User: The target is a lysozyme inhibitor LprI-like N-terminal domain-containing protein from Paracoccaceae.

Target sequence: MRRILATVWLLLAAPMALAQGPAFDGAPVDACLAEQSGDGGQPHSCIGTAATACIAGPDGGTTVGMSICLTGEYEHWDGLLNSAYAEAMQKAETTDADMKKIGSSVEAQAPLLQDMQRKWIAFRDAACNWERSKWGGGTGGGPASVDCAMTLTAEQYLRIAPSLREGG

Starting binder: MEIFSEEQLKEIAENAGDYSSDQLFPLMILLRAAKNQLLRSKNSSNPEKKELLEKALKKLAEVIEKMKEEEKEKQKKQ

Backbone model:
């Protein structure tokens, strides 16, 4: 009884899984950043590379497929940003402890970084809601909002990441 | 991989007003990606293709802005 049900269920599930939309792969972003991070590179040109590859692939050219592709790259940049922010916070906390140890009264870096990031998140969400609203309920509003979130998140990563390389 | 040929870019720019709203946003994303692909090519650039990409992007942006304004006017009149 279980073998018969599992066989029928797998046959029914396989066609449905193939129709779920485009497969997203974030690797093009990583490859582009590795290539463009050196002297004379243009890392901002890497924004959209994985979404574009996804859109050009099977099932990516529809409105739904495009939204899936853009969301995938947004999530990829969000992961990169969260990792870079965590490392920047650890460095800022170490610096703040060192300055306190030598009796410096300089303003602490870690609280400033945290405040900047919290305000940036609020800005990103507001800006992308505003971008969506410009479509007046039209079908482009959803994709426009996701494209806005992807772009702003990538730009924030690119703002934070160079400081990690320079400061060690 | 080349996303658009020069002939395709000319056709997009010339026919920008003929695209539906469902076609415009994907085209804008792909044109932006094609422009970024050229920018990443440090050892060679094709200024003719770059100019065609920028023209097509400008034309599509103008159509999108016109569509947004028409939707806004429709909402006011209701």
């Amino acid at each position: 009884m279980r073998r018969i049900l599992a066989t029928v269920w797998l046959l029914l599930a396989a066609p449905m899984a193939l129709a779920q939309g485009p497969a997203f792969d974030g690797a093009p972003v990583d490859a582009c950043l590795a290539e463009q991070s050196g002297d004379g590179g243009q890392p901002h040109s890497c924004i959209g590379t994985a979404a574009t590859a996804c859109i050009a692939g099977p099932d990516g050219g529809t409105t739904v497929g495009m939204s899936i592709c853009l969301t995938g790259e947004y999530e990829h940049w969000d992961g990169l940003l969260n990792s870079a922010y965590a490392e920047a916070m650890q460095k800022a906390e170490t610096t703040d402890a060192d300055m306190k140890k030598i009796g410096s009264s300089v303003e602490a870096q870690a609280p400033l970084l945290q405040d900047m990031q919290r305000k940036w998140i609020a800005f990103r969400d507001a800006a992308c809601n505003w971008e969506r609203s410009k479509w007046g309920g039209g079908t482009g509003g959803g994709p426009a909002s996701v494209d806005c979130a992807m772009t702003l998140t990538a730009e924030q990563y690119l703002r934070i990441a160079p400081s990690l390389r320079e400061g060690g | 991989m080349e996303i658009f040929s020069e002939e395709q870019l000319k056709e997009i720019a010339e026919n920008a007003g003929d695209y539906s709203s469902d076609q415009l946003f994907p085209l804008m994303i792909l044109l932006r990606a094609a422009k970024n692909q050229l920018l990443r090519s440090k050892n060679s650039s094709n200024p003719e293709k770059k100019e065609l990409l920028e023209k097509a992007l400008k034309k599509l942006a103008e159509v999108i802005e016109k569509m947004k304004e028409e939707e806004k006017e429709k909402q006011k009149k209701q």

Model: All structures here are computed, and each effect on binding comes from a calculation rather than an experiment.

User: What does G17→K do in the binder's first helix?

Model: It scores level with the starting design, which remains the best design so far. The start has no reliable docked position, and the new lysine finds no lasting contact with the target.

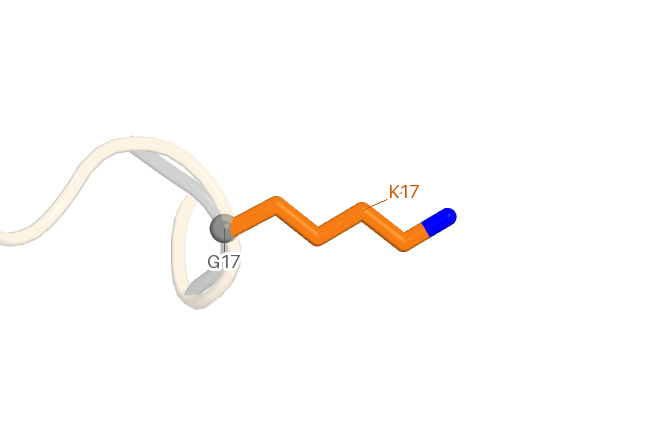
G17→K with the old binder overlaid on the new pose, in the close-up colours of gray for old side chains, orange for new and blue for target residues, none of which is near enough to draw here. Throughout, dashed lines are the polar contacts of just the one model drawn; the text counts only contacts that most of the models share.

User: And I29→V + N36→E, in the second helix?

Model: The predicted effect is neutral, so neither is kept. V29 rests against target L70, and E36 touches target S45 and hydrogen-bonds to its backbone, but these contacts bring no overall gain.

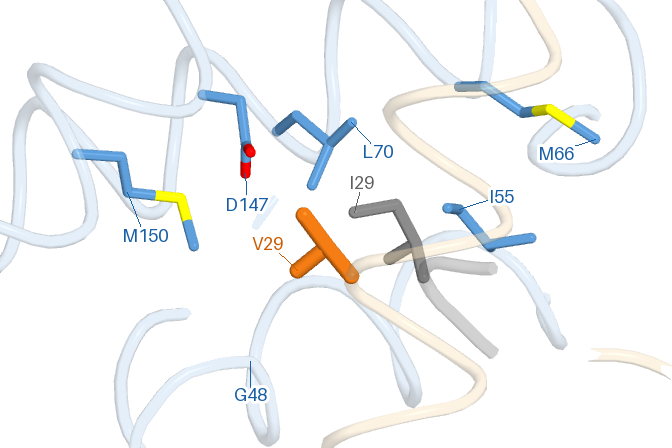
I29→V near target I55, M66 and L70.

User: What about A56→L, in the third helix?

Model: It outperforms the start in silico and becomes the best design so far. L56 has no consistent target contact, so the interface does not explain the gain. The larger hydrophobic side chain may steady the binder's own fold.

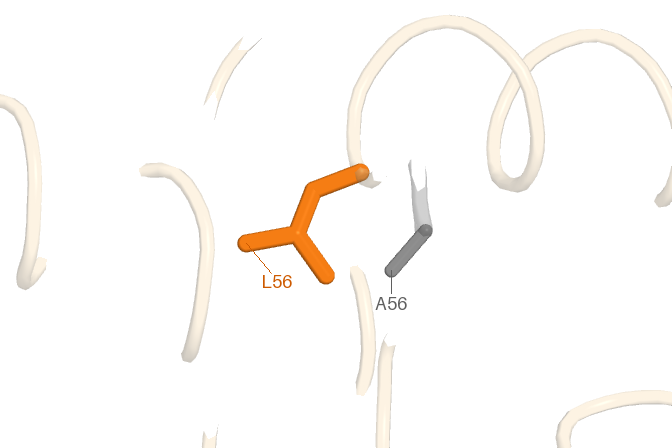
A56→L with the old binder overlaid on the new pose and no target residue in range.

User: How does E2→F + R32→E fare?

Model: It scores far below the A56→L design and is dropped. Binder E2, in a loop, has no stable contact to lose, but R32 in the second helix forms a salt bridge with target D147. Glutamate would put like charges together, plausibly explaining why the candidate no longer docks reliably, though the edits are not separated.

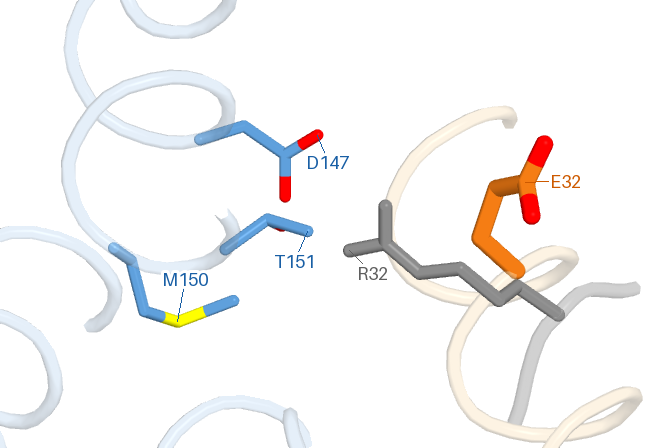
R32→E overlaid on the earlier pose, near target D147, M150 and T151.

User: What happens with F25→A + E71→N?

Model: The pair is predicted to be very harmful and is discarded. Binder F25, in the second helix, covers target M66, L70, P143, A144 and D147, while E71 in the third lies against target K134 and W135. Shortening both leaves the docking uncertain. Alanine probably cannot fill that largely hydrophobic patch, but either edit could be responsible.

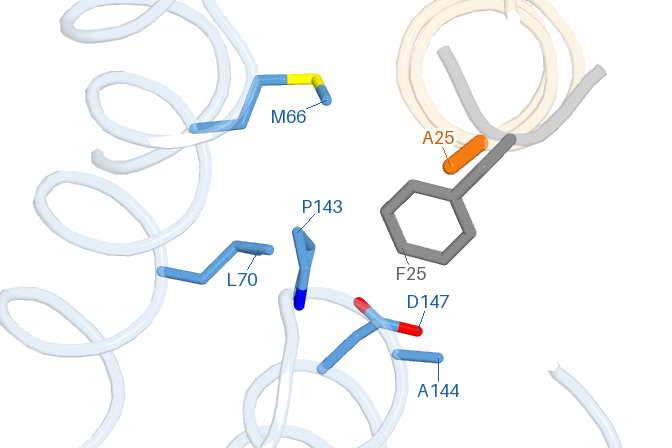
F25→A overlaid on the earlier pose, near target M66, L70 and P143.

User: And S21→A, early in the second helix?

Model: It is predicted to be harmless, with no gain to carry forward. Neither side chain engages the target consistently. The binder shifts, bringing its I64 and K68 onto target W135 while its N-terminus loses contact.

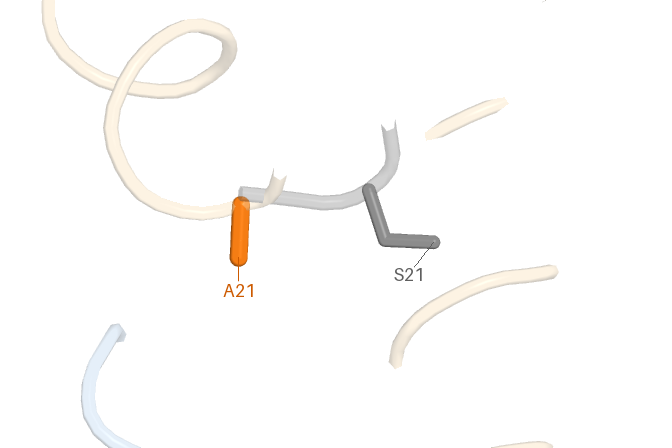
S21→A, with no target residue close enough to draw.

User: What does R40→L do?

Model: The predicted effect is strongly negative, so arginine stays. Late in the binder's second helix, R40 lies against target Q36 and S45 and hydrogen-bonds to the S45 backbone. Leucine is shorter and its side chain cannot donate that bond, which may be why no dependable pose remains.

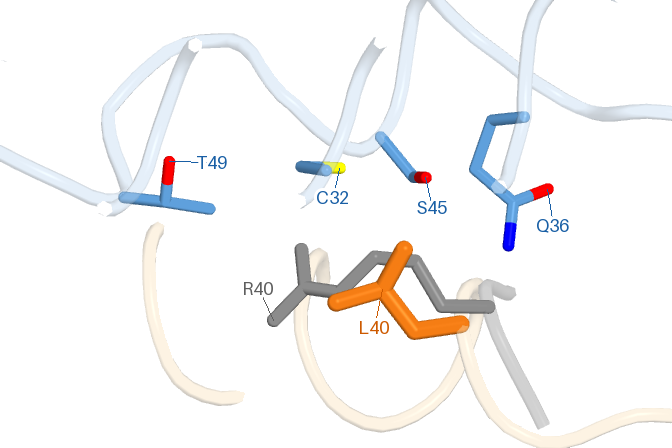
R40→L near target C32, Q36 and S45.

User: How about A33→N + K68→Y?

Model: This candidate underperforms badly in silico and is set aside. Binder A33 sits against target T52, whereas K68 in the third helix has no persistent contact. Asparagine may crowd a spot suited to a methyl group, but tyrosine could also contribute to the loss of a defined pose.

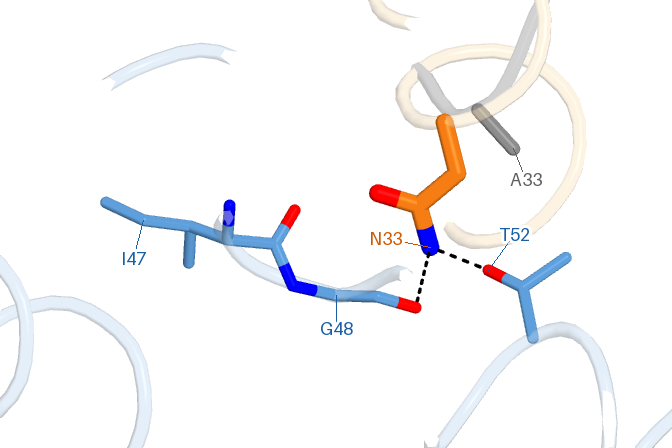
A33→N near target I47, G48 and T52.

User: And N36→E + R40→T?

Model: It scores far below the best design so far, and neither edit is kept. Binder N36 and R40 both meet target S45, and without them the docking is unresolved. Given the R40→L result, losing arginine's reach and hydrogen bond could suffice as an explanation.

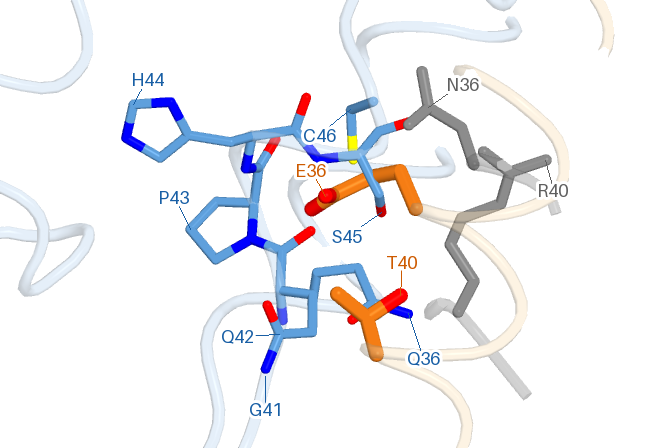
N36→E + R40→T overlaid on the earlier pose, near target Q36, Q42 and S45.

User: What comes of F25→M + L39→I?

Model: The pair is predicted to be helpful and gives the new best design so far. Binder M25 keeps most of phenylalanine's partners, trading target L70 for W135. I39, also in the second helix, settles against target Q42 and S45, which leucine only grazes.

The binder shifts too: its N-terminus lets go, S21 hydrogen-bonds to the backbone of target T139 and G140, and D22 bonds to T139. Flexible methionine may allow this seating, but the edits share the credit.

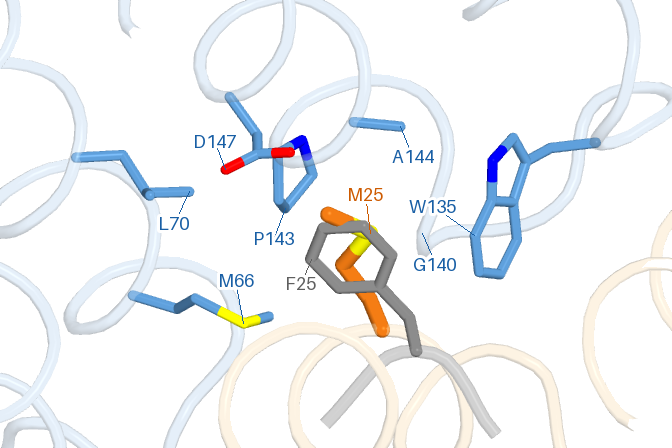
F25→M near target M66, W135, P143 and A144.

User: What about R32→M?

Model: Its predicted effect is strongly negative, and it is rejected. Methionine is long but uncharged, so the salt bridge to target D147 goes, along with any reliable pose. This single edit suggests that the charge matters.

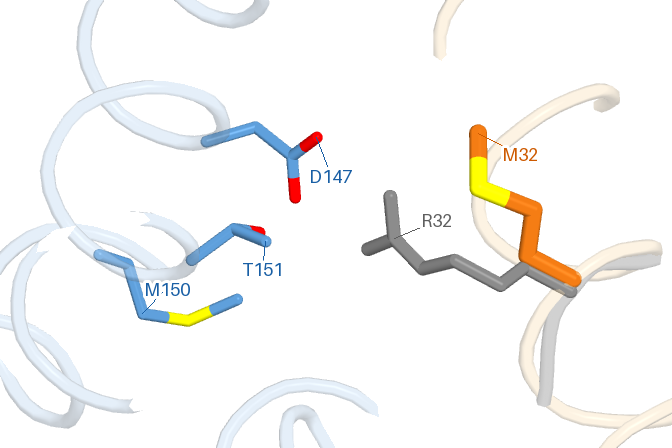
R32→M overlaid on the earlier pose, near target D147, M150 and T151.

User: And P26→L, in the second helix?

Model: It scores far above the best design so far and replaces it. Proline touches target M66, while leucine also reaches G61. Nearby, binder S21 and D22 nestle against target T139, and D22 now bonds to it through the backbone instead of the side chain, although binder M67 leaves target W135. Better hydrophobic coverage and a more regular helix without proline may both contribute.

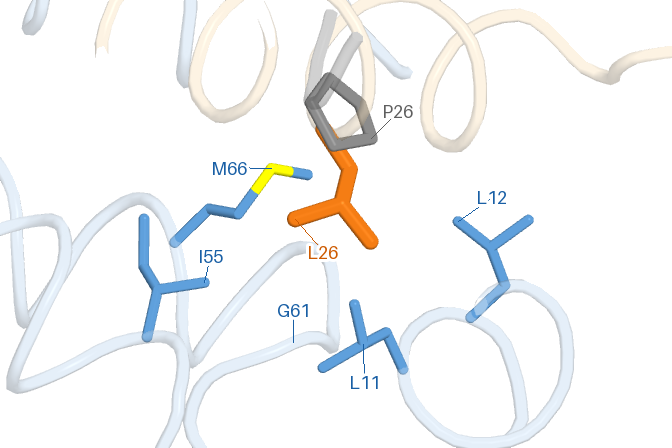
P26→L near target I55, G61 and M66.

User: How does R32→K compare?

Model: It is predicted to be harmless but no better, so R32 stays. Lysine preserves the salt bridge with target D147, and binder N36 gains a hydrogen bond to the target's I47 backbone. Set beside glutamate and methionine, this points to a need for positive charge, from either basic residue.

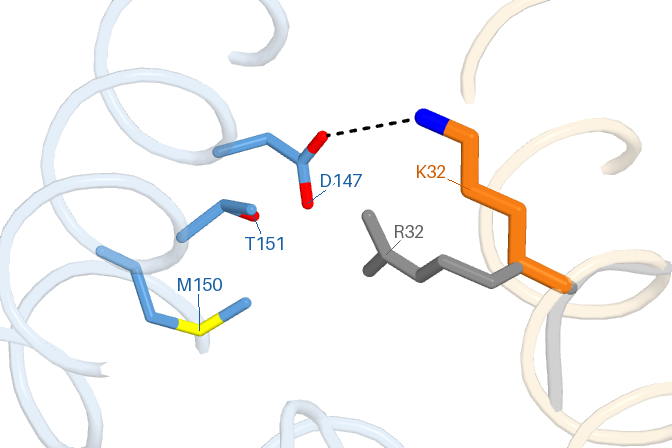
R32→K near target D147, M150 and T151.

User: What does Q8→F do in the first helix?

Model: It underperforms in silico and is not kept. Glutamine has no regular partner, while phenylalanine picks up I4 and V8 near the target's N-terminus. Binder D22 gains contacts with target T63 and T139, but S21 swaps packing on G138 and T139 for W135, and M25 leaves M66. The new hydrophobic contact may come at the expense of the main site.

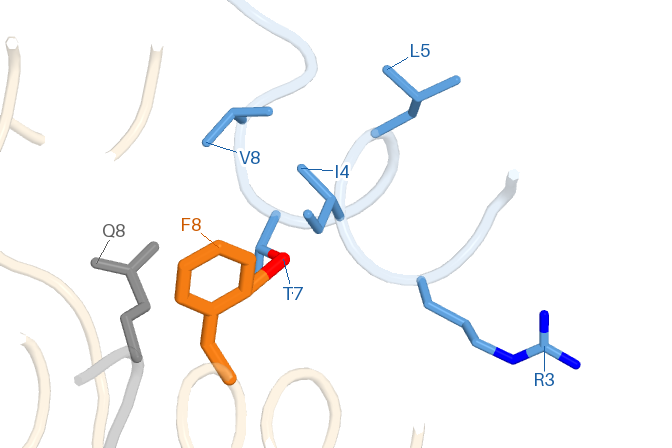
Q8→F near target I4, L5 and V8.

User: And I29→E?

Model: It is predicted to be very harmful, so isoleucine remains. Binder I29 lies against target I55, M66 and L70, and with glutamate the docking becomes uncertain. Burying a charge among those nonpolar side chains is probably costly, whereas valine earlier still reaches L70.

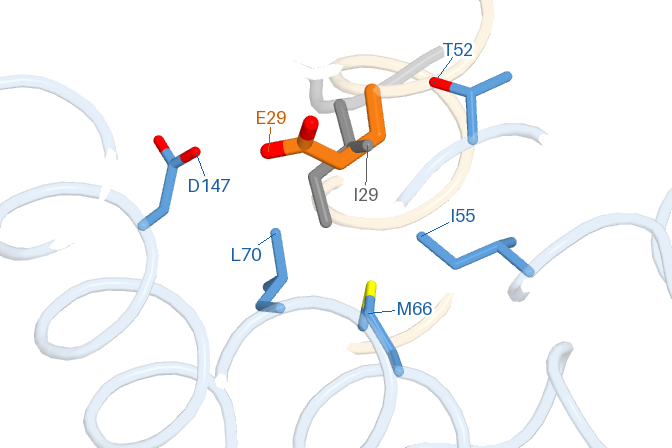
I29→E near target I55, M66 and L70.

User: What about D22→Q + N43→S?

Model: The predicted effect is neutral, and the pair is left out. Binder D22 hydrogen-bonds to target T63 and T139, while Q22 instead bonds to the G61 backbone and touches T62, perhaps an even exchange of polar contacts. Binder position 43, in a loop, holds no lasting contact either way.

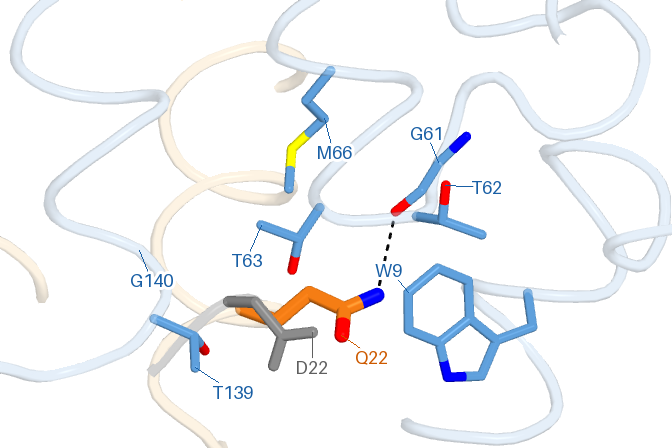
D22→Q near target G61, T62, T63 and T139.

User: How does L26→R + K68→L do?

Model: It scores above the best design so far and takes its place. Binder R26 keeps target G61 and M66 and adds I55, presumably using its long aliphatic stem. L68 retains lysine's contact with target K134 but not G136, and removes a positive charge beside that target lysine. Binder D22 gains a hydrogen bond to target T139, and E71 one to the G137 backbone, while I29 leaves M66. This candidate alone cannot say which edit helps.

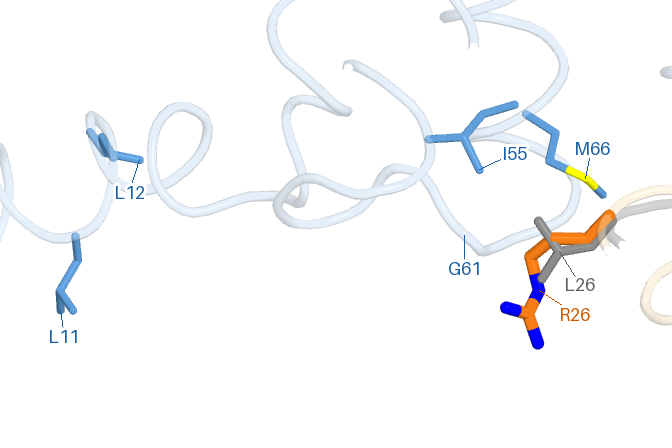
L26→R near target I55, G61 and M66.

User: And R26→L, with L68 retained?

Model: It scores about level, so R26 stays. Leucine gives up target I55 and binder D22 loses a hydrogen bond to target T139, but binder I29 regains M66. Since either residue serves at 26, the previous gain probably comes mainly from K68→L, perhaps by easing repulsion with target K134.

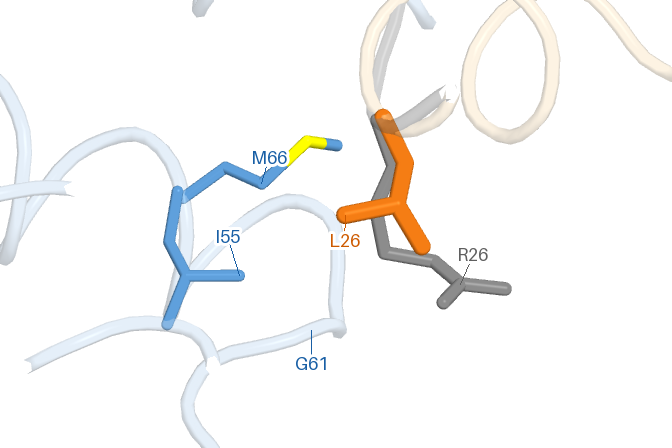
R26→L near target I55, G61 and M66.

User: Which design is best overall, and what does this target want?

Model: The best carries F25→M + P26→R + L39→I + A56→L + K68→L. It scores far above the start and has a confidently predicted interface.

Final binder: MEIFSEEQLKEIAENAGDYSSDQLMRLMILLRAAKNQLIRSKNSSNPEKKELLEKLLKKLAEVIEKMLEEEKEKQKKQ

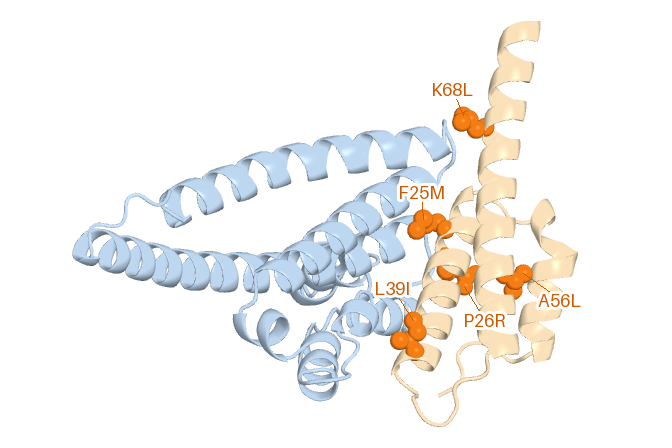
The whole final complex, with the target pale blue, the binder pale orange and side chains that differ from the start as orange spheres.

The predictions favor a binder whose second helix carries the interface. At its centre, they favor a sizeable hydrophobic residue at binder 25, against target M66, W135 and P143, a nonpolar one at 29, against I55 and L70, and leucine or arginine at 26, over G61 and M66.

Around that core, they favor a positive charge at binder 32 for target D147 and arginine at 40 for the S45 backbone. Polar residues at binder 21 and 22 bond to the target's T139 loop or near T63, with some room for substitution. Less certainly, small A33 suits target T52, and I39 suits Q42 and S45. In the third helix, leucine appears preferable to lysine at 68, beside target K134, while L56 helps without a steady target contact.

They disfavor proline at binder 26, an acid at 29, losing the charge at 32, shortening 40, and phenylalanine at 8. Alanine at 25 and asparagine at 33 are also suspect, though each appears only alongside another edit.